# A minibinder on the L21 to L28 surface of a nicotine blue oxidoreductase

## The surface and the starting design

The binder covers a mostly greasy patch of its target, where a leucine-rich loop runs between a stretch of helix on one side and the end of a C-terminal helix on the other. Charged residues sit around the rim, and the loop's exposed backbone offers hydrogen-bonding groups. The target is nicotine blue oxidoreductase from Clostridium, perhaps only one domain of it. The binder is a minibinder of 64 residues that lays two helices across this patch.

Target sequence: MINAIIMASGYGRRMGKDKLLLPFRGKLLVEHIMEKVMECDFYNRIIVARDKRILSLAAKKGIKAIENNSAHNGQSQSIKLGIKNTLNGNGYMFFTGDQPLIQIGTIRLLMDAFNKNSNSIIVPRFGDKRGNPVIFPVRFVEELMLIEGDKGGKAVINNHIKDIIFVDIENEYELMDIDTFEDYEKILNIKE

Starting binder sequence: MTEEGARKELRDIIERAIEILSLYTDENGNPLEDARELYELSAAYFIRELRKFFRRYDEWKASQ

Computed backbone of the complex, before any changes:
Amino acid sequence: MINAIIMASGYGRRMGKDKLLLPFRGKLLVEHIMEKVMECDFYNRIIVARDKRILSLAAKKGIKAIENNSAHNGQSQSIKLGIKNTLNGNGYMFFTGDQPLIQIGTIRLLMDAFNKNSNSIIVPRFGDKRGNPVIFPVRFVEELMLIEGDKGGKAVINNHIKDIIFVDIENEYELMDIDTFEDYEKILNIKE
Amino acid sequence: MTEEGARKELRDIIERAIEILSLYTDENGNPLEDARELYELSAAYFIRELRKFFRRYDEWKASQ
């Protein structure tokens, strides 16, 4: 029973605030994540966002849309809202809205690893690089609810290194976040 | 490629451009005050997509 939580509450005034509404391969950046989450067998699916256009789009796709009016208090508030507004399951998979190149096959591979190891944190890796989406077992929910400020799930992961199962992925670009204009230009040139 | 398929592909590109660019523009097509960079990047993206489409279409027509 894995719940999907899409983190799309980016705070800031620069391009990064609105980057999720940029087009890529005929869809908005955030749309790529939404559609891939809809294609996978999740117990419940939610998105946490500030932008009403993102919330509206998610609702139309059948994703429960949670408005984060407290995003200025840091990433920890988005995580807490996500957990509070999903159904009780045994696993929680956190996605970021700015990772449009993650593959459905990789998402399913991570979910399969969790189903075989439901007490472990599942982390995707390419070489020495790790990233999202991460799956947390339900036993870490209490600790996730205690993080504060701009800290995210990485704080919890770092406290529990012996509980991690890494899943090696084939393509490094699947872990790529789109944070800058240069990142956006780079993905426009990646071959499908 | 077929003529019917090409027409559909072109229509799809234009319809998506209108949908996405409309997120950042007023009724007259002017970018909203805080959305100029988003508008510019998205417009450039769709110009690129249209140019790619017409190159493929022209190559196909020349091969007929």

Structures and outcomes alike are computed: each gain or loss below is a predicted shift in binding, and nobody has measured it.

In the starting design, helix 1 of the binder places R16 by the target's G26 and E31, I20 on P23 and L28, L23 on L28 and R53, and Y24 on L21. Helix 2 sets L38 on D18 and L22, L41 on L22 and F181, and S42 and F46 on P23. Further along, Y45 reaches P23, F24, R25, G26 and L188, and R48 meets L188 and N189.

## Helix 1 against L21

The first round makes S22→N + Y24→F + D58→E. In the starting design, binder Y24 packs on target L21 and its side chain hydrogen-bonds to the L21 backbone; S22 and D58 have no steady contact with the target. The result is a predicted loss, so the starting design remains the running best. F24 still packs on L21 but has no hydroxyl to keep the hydrogen bond, which may be part of the cost. I20 also loses its contact with P23, while N22 and E58 touch nothing.

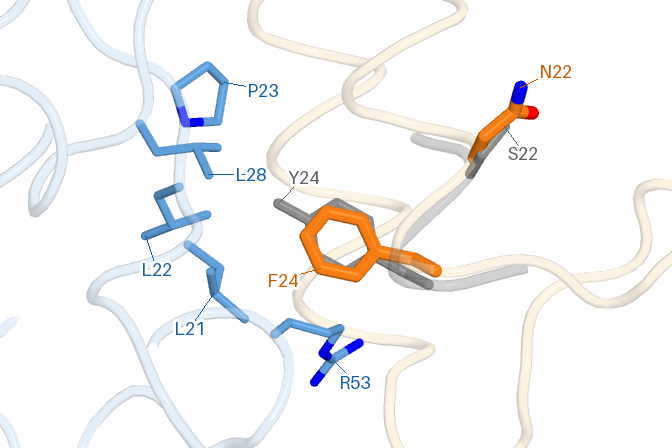
S22→N and Y24→F near target residues L21, P23 and L28, with the old side chains in gray, the new ones in orange and the target in blue. In every panel, a dashed line is a polar contact in that particular model; some don't hold up in repeat predictions, and the text doesn't count them.

The next round pairs Y24→F with E37→I. Y24 has the same two contacts with L21, and E37, on helix 2, only grazes the target's M15. Binding is again predicted to weaken, and the running best stays put. F24 keeps the packing without the hydrogen bond, and I37 finds no steady partner. The missing hydroxyl is again a plausible contributor, though the pair is not separated.

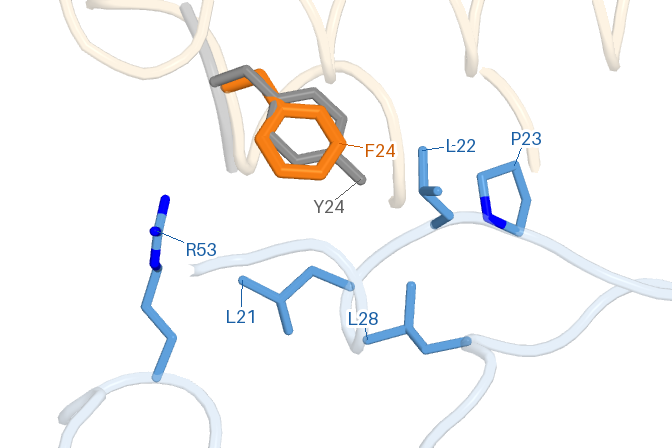
Y24→F beside target residues L21, L22 and P23.

Y24→F returns in the following round, now with N28→D in the loop between the helices, where N28 touches nothing on the target. Against the running best this is another predicted loss, and neither mutation is kept. D28 is as free of contacts as N28 was, so the visible change is once more the hydrogen bond missing at L21.

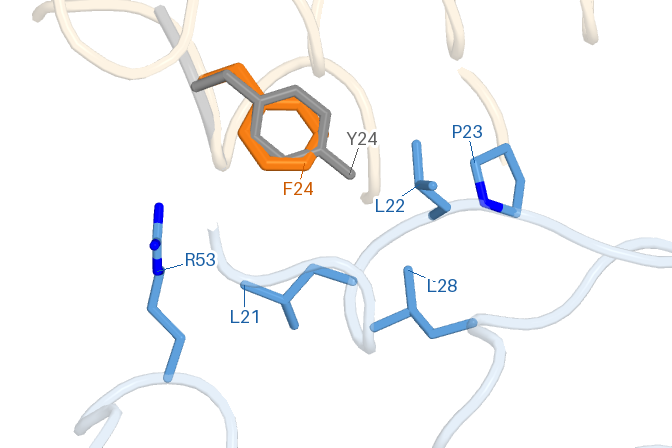
Y24→F beside target residues L21, L28 and R53.

## Around the loop from L22 to L28

Attention moves to helix 2 with Y45→W + F46→M. Y45 packs on the target's P23, F24 and L188, and its side chain hydrogen-bonds to the backbone of R25 and G26; F46 packs on P23. The round brings a large predicted loss, and the running best is unchanged. The model no longer settles on one placement for the binder, so no new contacts can be read. Tryptophan is bulkier than tyrosine and lacks its hydroxyl, which may suit this spot poorly, but F46→M could share the blame.

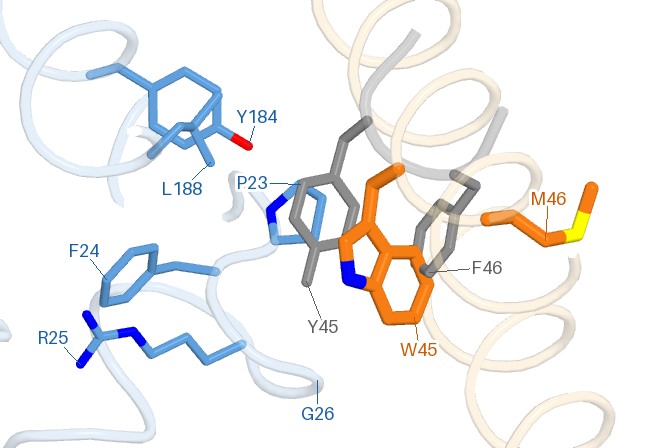
Y45→W and F46→M near target residues P23, F24, R25 and L188.

I20→V + R48→V comes next. I20 packs on P23 and L28, while R48 lies on L188 and hydrogen-bonds to N189. Predicted binding falls sharply, and the running best holds. V20 keeps P23 but not L28, and V48 makes no steady contact. R16 also loses its salt bridge with E31, even as L23, E37 and L41 pick up new neighbours. One likely factor is that valine cannot replace arginine's hydrogen bond to N189.

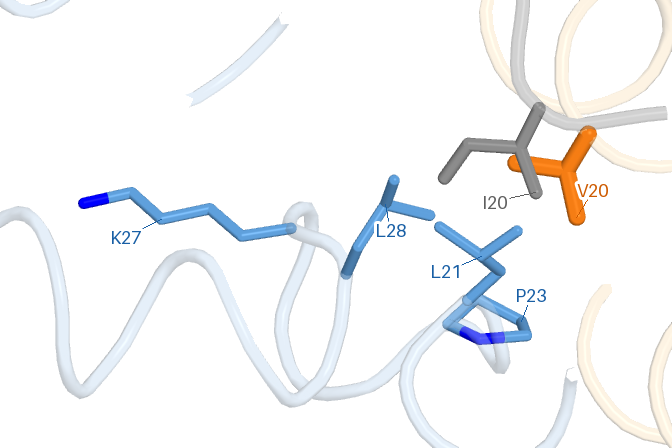
I20→V near target residues L21, P23, K27 and L28.

Three mutations follow together: Y24→M + E37→R + L38→F. Y24 holds L21 by packing and a hydrogen bond, E37 barely reaches M15, and L38 packs on D18 and L22. This set, too, gives a large predicted loss and is dropped. Yet R37 now packs on F181, and F38 spreads over M15, G16, D18, K19 and L22. M24 still packs on L21 without the hydrogen bond. That one loss hardly accounts for so large a drop, and the contacts do not explain the rest.

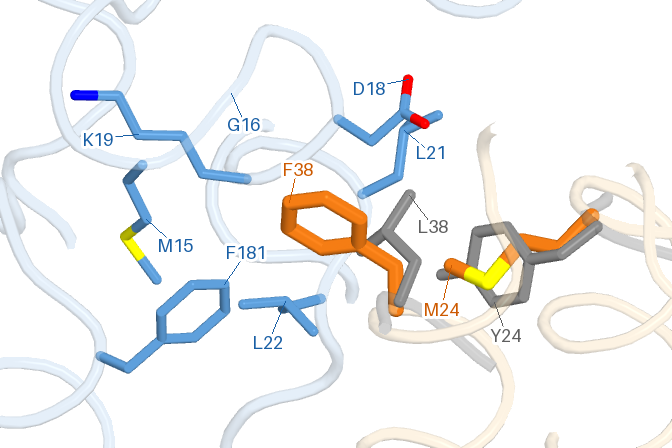
Y24→M and L38→F near target residues M15, D18, L21, L22 and F181.

The next round makes Y45→E + F46→I, at the two positions that cover P23, with Y45 also reaching F24, L188 and the backbone of R25 and G26. The outcome is a large predicted loss, and the running best is still the starting design. The binder again has no settled placement. Glutamate has no aromatic ring to lay against P23 and F24, a likely handicap, although F46→I is not tested apart from it.

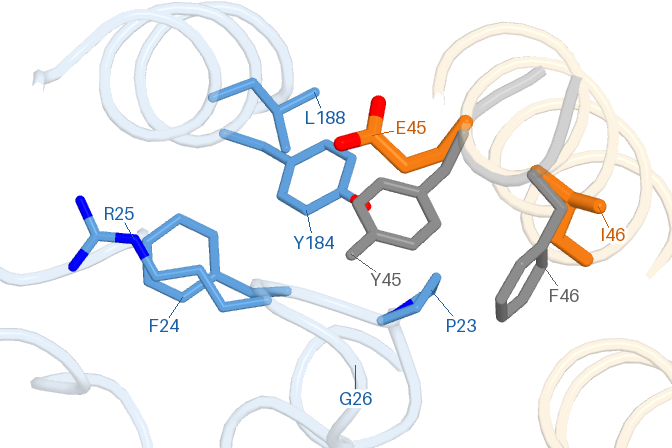
Y45→E and F46→I near target residues P23, F24, G26 and L188, with the variant laid onto the earlier design's pose.

## The binder's loop beside R53

Now Y24→F is combined with P31→V and A35→D. Y24 has its packing and hydrogen bond at L21; P31 and A35, both in the loop between the helices, have no steady contact. This round is a predicted gain, and all three mutations carry forward into a new running best. F24 keeps only the packing on L21, V31 touches nothing, and D35 forms a salt bridge with the target's R53. L38 also gains K17. The new pairing of opposite charges may outweigh the lost hydrogen bond, but the three changes are never separated.

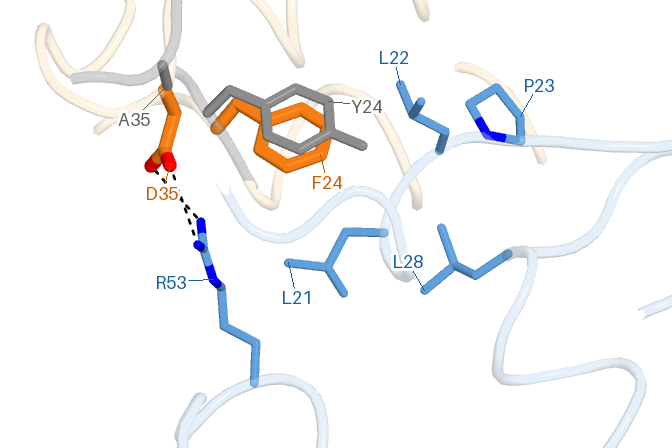
Y24→F and A35→D near target residues L21, L28 and R53.

I13→L + L32→P + A62→R are then tried on this new background. None of the three original residues has a steady contact with the target. Predicted binding is essentially unchanged, and the running best is kept as it was. The replacements touch nothing either, which fits the flat result.

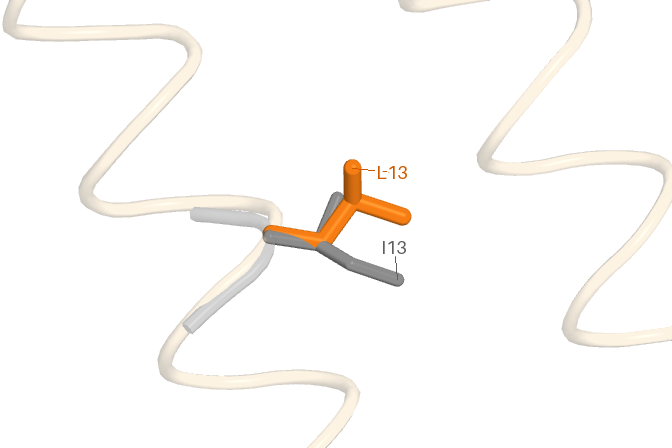
I13→L on helix 1, with no target residue close enough to be drawn.

The following round is L23→Q + D35→E + R48→N. L23 packs on L28 and R53 and hydrogen-bonds to R53 through its own backbone; D35 holds its salt bridge with R53; R48, in this background, only brushes E185 and L188. The prediction is a loss, and all three are set aside. Q23 keeps the backbone hydrogen bond but packs on L21 instead of L28. E35 keeps the salt bridge while sitting near the like charge of D18, and N48 touches nothing. Polar glutamine is probably a weaker match than leucine for the greasy side chain of L28.

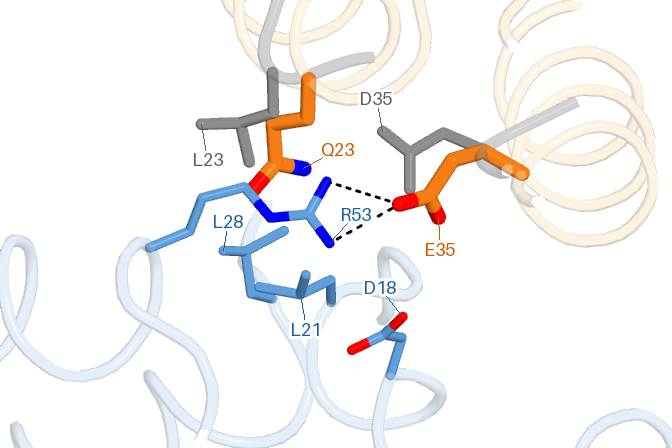
L23→Q and D35→E near target residues D18, L21, L28 and R53.

L23→D + D34→E + Y45→Q reaches across both helices and the loop. L23 has its contacts with L28 and R53, D34 barely meets K17, and Y45 spans P23, F24 and L188 with hydrogen bonds to the backbone of R25 and G26. The predicted loss is large, and the running best stands. No settled placement emerges, so the new contacts are unknown. Putting a charged aspartate where leucine met L28 is a likely problem, but Y45→Q may matter as much.

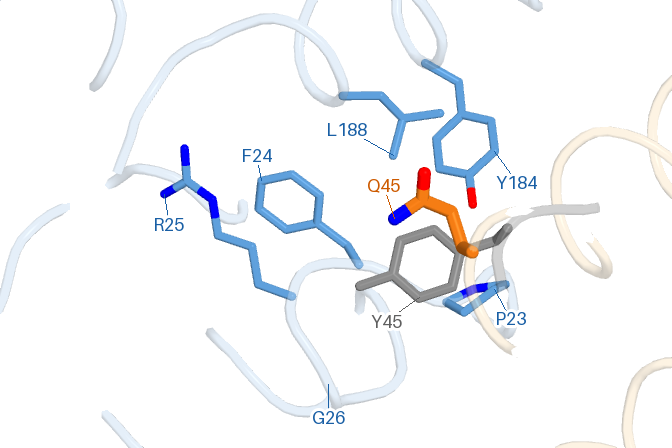
Y45→Q near target residues P23, F24, R25, G26 and L188.

## Helix 2 beside F181 and L188

A17→N + E37→I is next. Neither A17 nor E37 has a steady contact in the running best. The change is a predicted gain, and both mutations carry forward. I37 now packs on the target's F181, greasy against greasy, which is a likely source of the improvement. R48 also regains its packing on L188 and hydrogen bonds to N189 and the L188 backbone, while F46 lets go of P23. N17 touches nothing, and its share is untested.

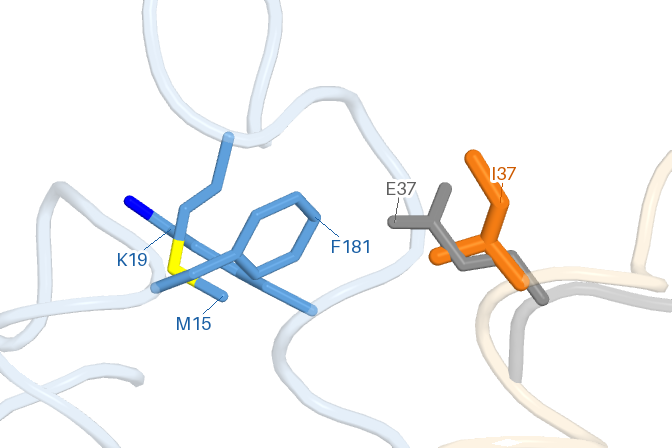
E37→I near target residues M15, K19 and F181.

From this running best, the next set is F24→P + I37→L + Y39→F. F24 packs on L21, I37 packs on F181, and Y39 has no steady contact. Predicted binding drops by a large margin, and none of the three is kept. P24 loses L21, and L37 packs on M15 rather than F181. R16 loses its salt bridge with E31, and L23 its contact with L28 and its backbone hydrogen bond to R53. Proline fits poorly inside a helix, so F24→P may well have disturbed helix 1.

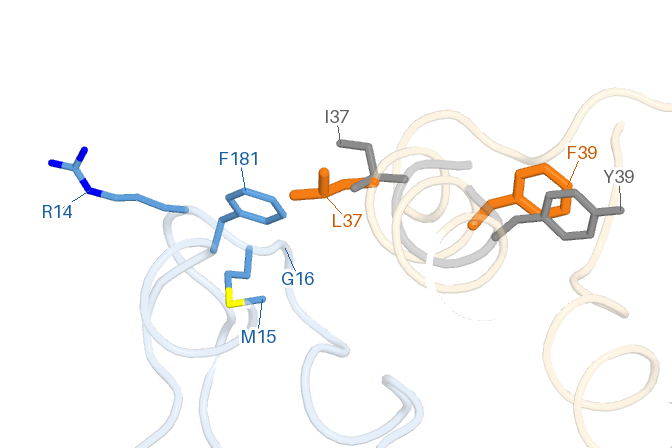
I37→L and Y39→F near target residues R14, M15, G16 and F181.

L23→S + I37→T + R48→I alters three contacting positions at once: L23 on L28 and R53, I37 on F181, and R48 on L188 and N189. The outcome is another large predicted loss, leaving the running best in place. S23, T37 and I48 each barely meet their old partners, and a new hydrogen bond from K52 to the L188 backbone does not make up for it. Serine and threonine are smaller and more polar than the residues they replace, which probably leaves the greasy patch less well covered.

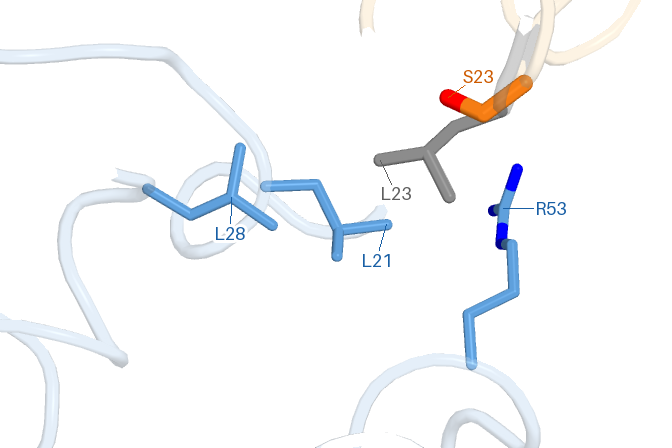
L23→S near target residues L21, L28 and R53.

Then comes L38→Y + Y45→W. L38 packs on D18 and L22; Y45 has its full set of contacts from P23 to G26 and at L188. Predicted binding is much weaker, and neither mutation is adopted. Y38 keeps both of L38's partners. W45 packs on P23, F24 and R25 but loses L188 and both backbone hydrogen bonds, a likely part of the cost. L23 also leaves L28, and R48 leaves L188.

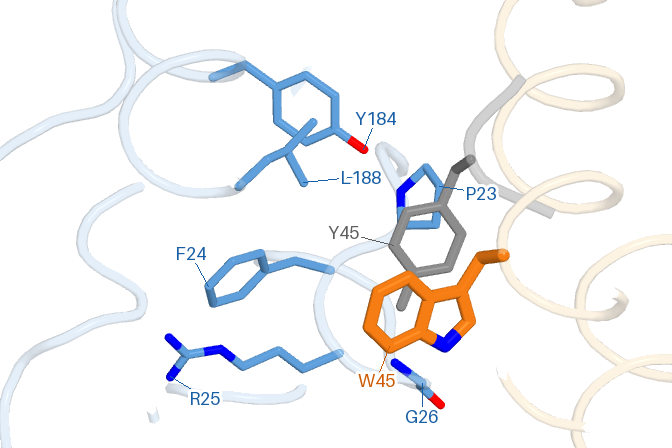
Y45→W near target residues P23, F24, R25, G26 and L188.

The overall best is therefore the design carrying A17→N, Y24→F, P31→V, A35→D and E37→I, with a large predicted gain over the start.

Final binder sequence: MTEEGARKELRDIIERNIEILSLFTDENGNVLEDDRILYELSAAYFIRELRKFFRRYDEWKASQ

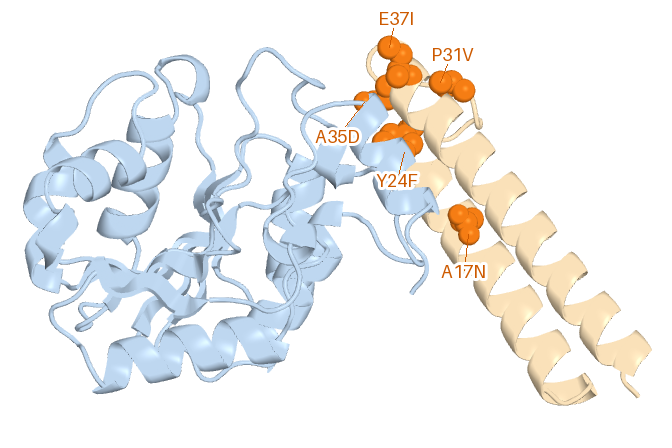
The whole final complex, with the target in pale blue, the binder in pale orange and the side chains that differ from the start as orange spheres.

## What this target wants from a binder

The predictions favor tyrosine at binder position 45, where an aromatic ring meets P23, F24 and L188 and a hydroxyl reaches the backbone of R25 and G26. Tryptophan, glutamate and glutamine there all fall in large losses, though always with other mutations. Position 23 favors leucine against L28; glutamine, aspartate and serine all appear in losing sets. Position 48 favors arginine, which can pack on L188 and hydrogen-bond to N189, over valine, asparagine or isoleucine.

At position 37, isoleucine on F181 looks best, but it depends on its surroundings: the same mutation sits in a losing pair on the starting design. Position 24 needs a greasy face for L21. Phenylalanine serves in the final design, yet tyrosine's extra hydrogen bond seems useful, and restoring it there is untested. An acid at position 35 can pair with R53, although it also lies close to the like charge of D18.

I20 and L38 are best left alone, since their replacements occur only in losing sets. R16, L41 and S42 keep useful contacts and were never varied. The main things to avoid are polar or charged residues facing L28, proline within helix 1, and any exchange of Y45. Changes that touch nothing, such as I13→L, L32→P and A62→R, promise little.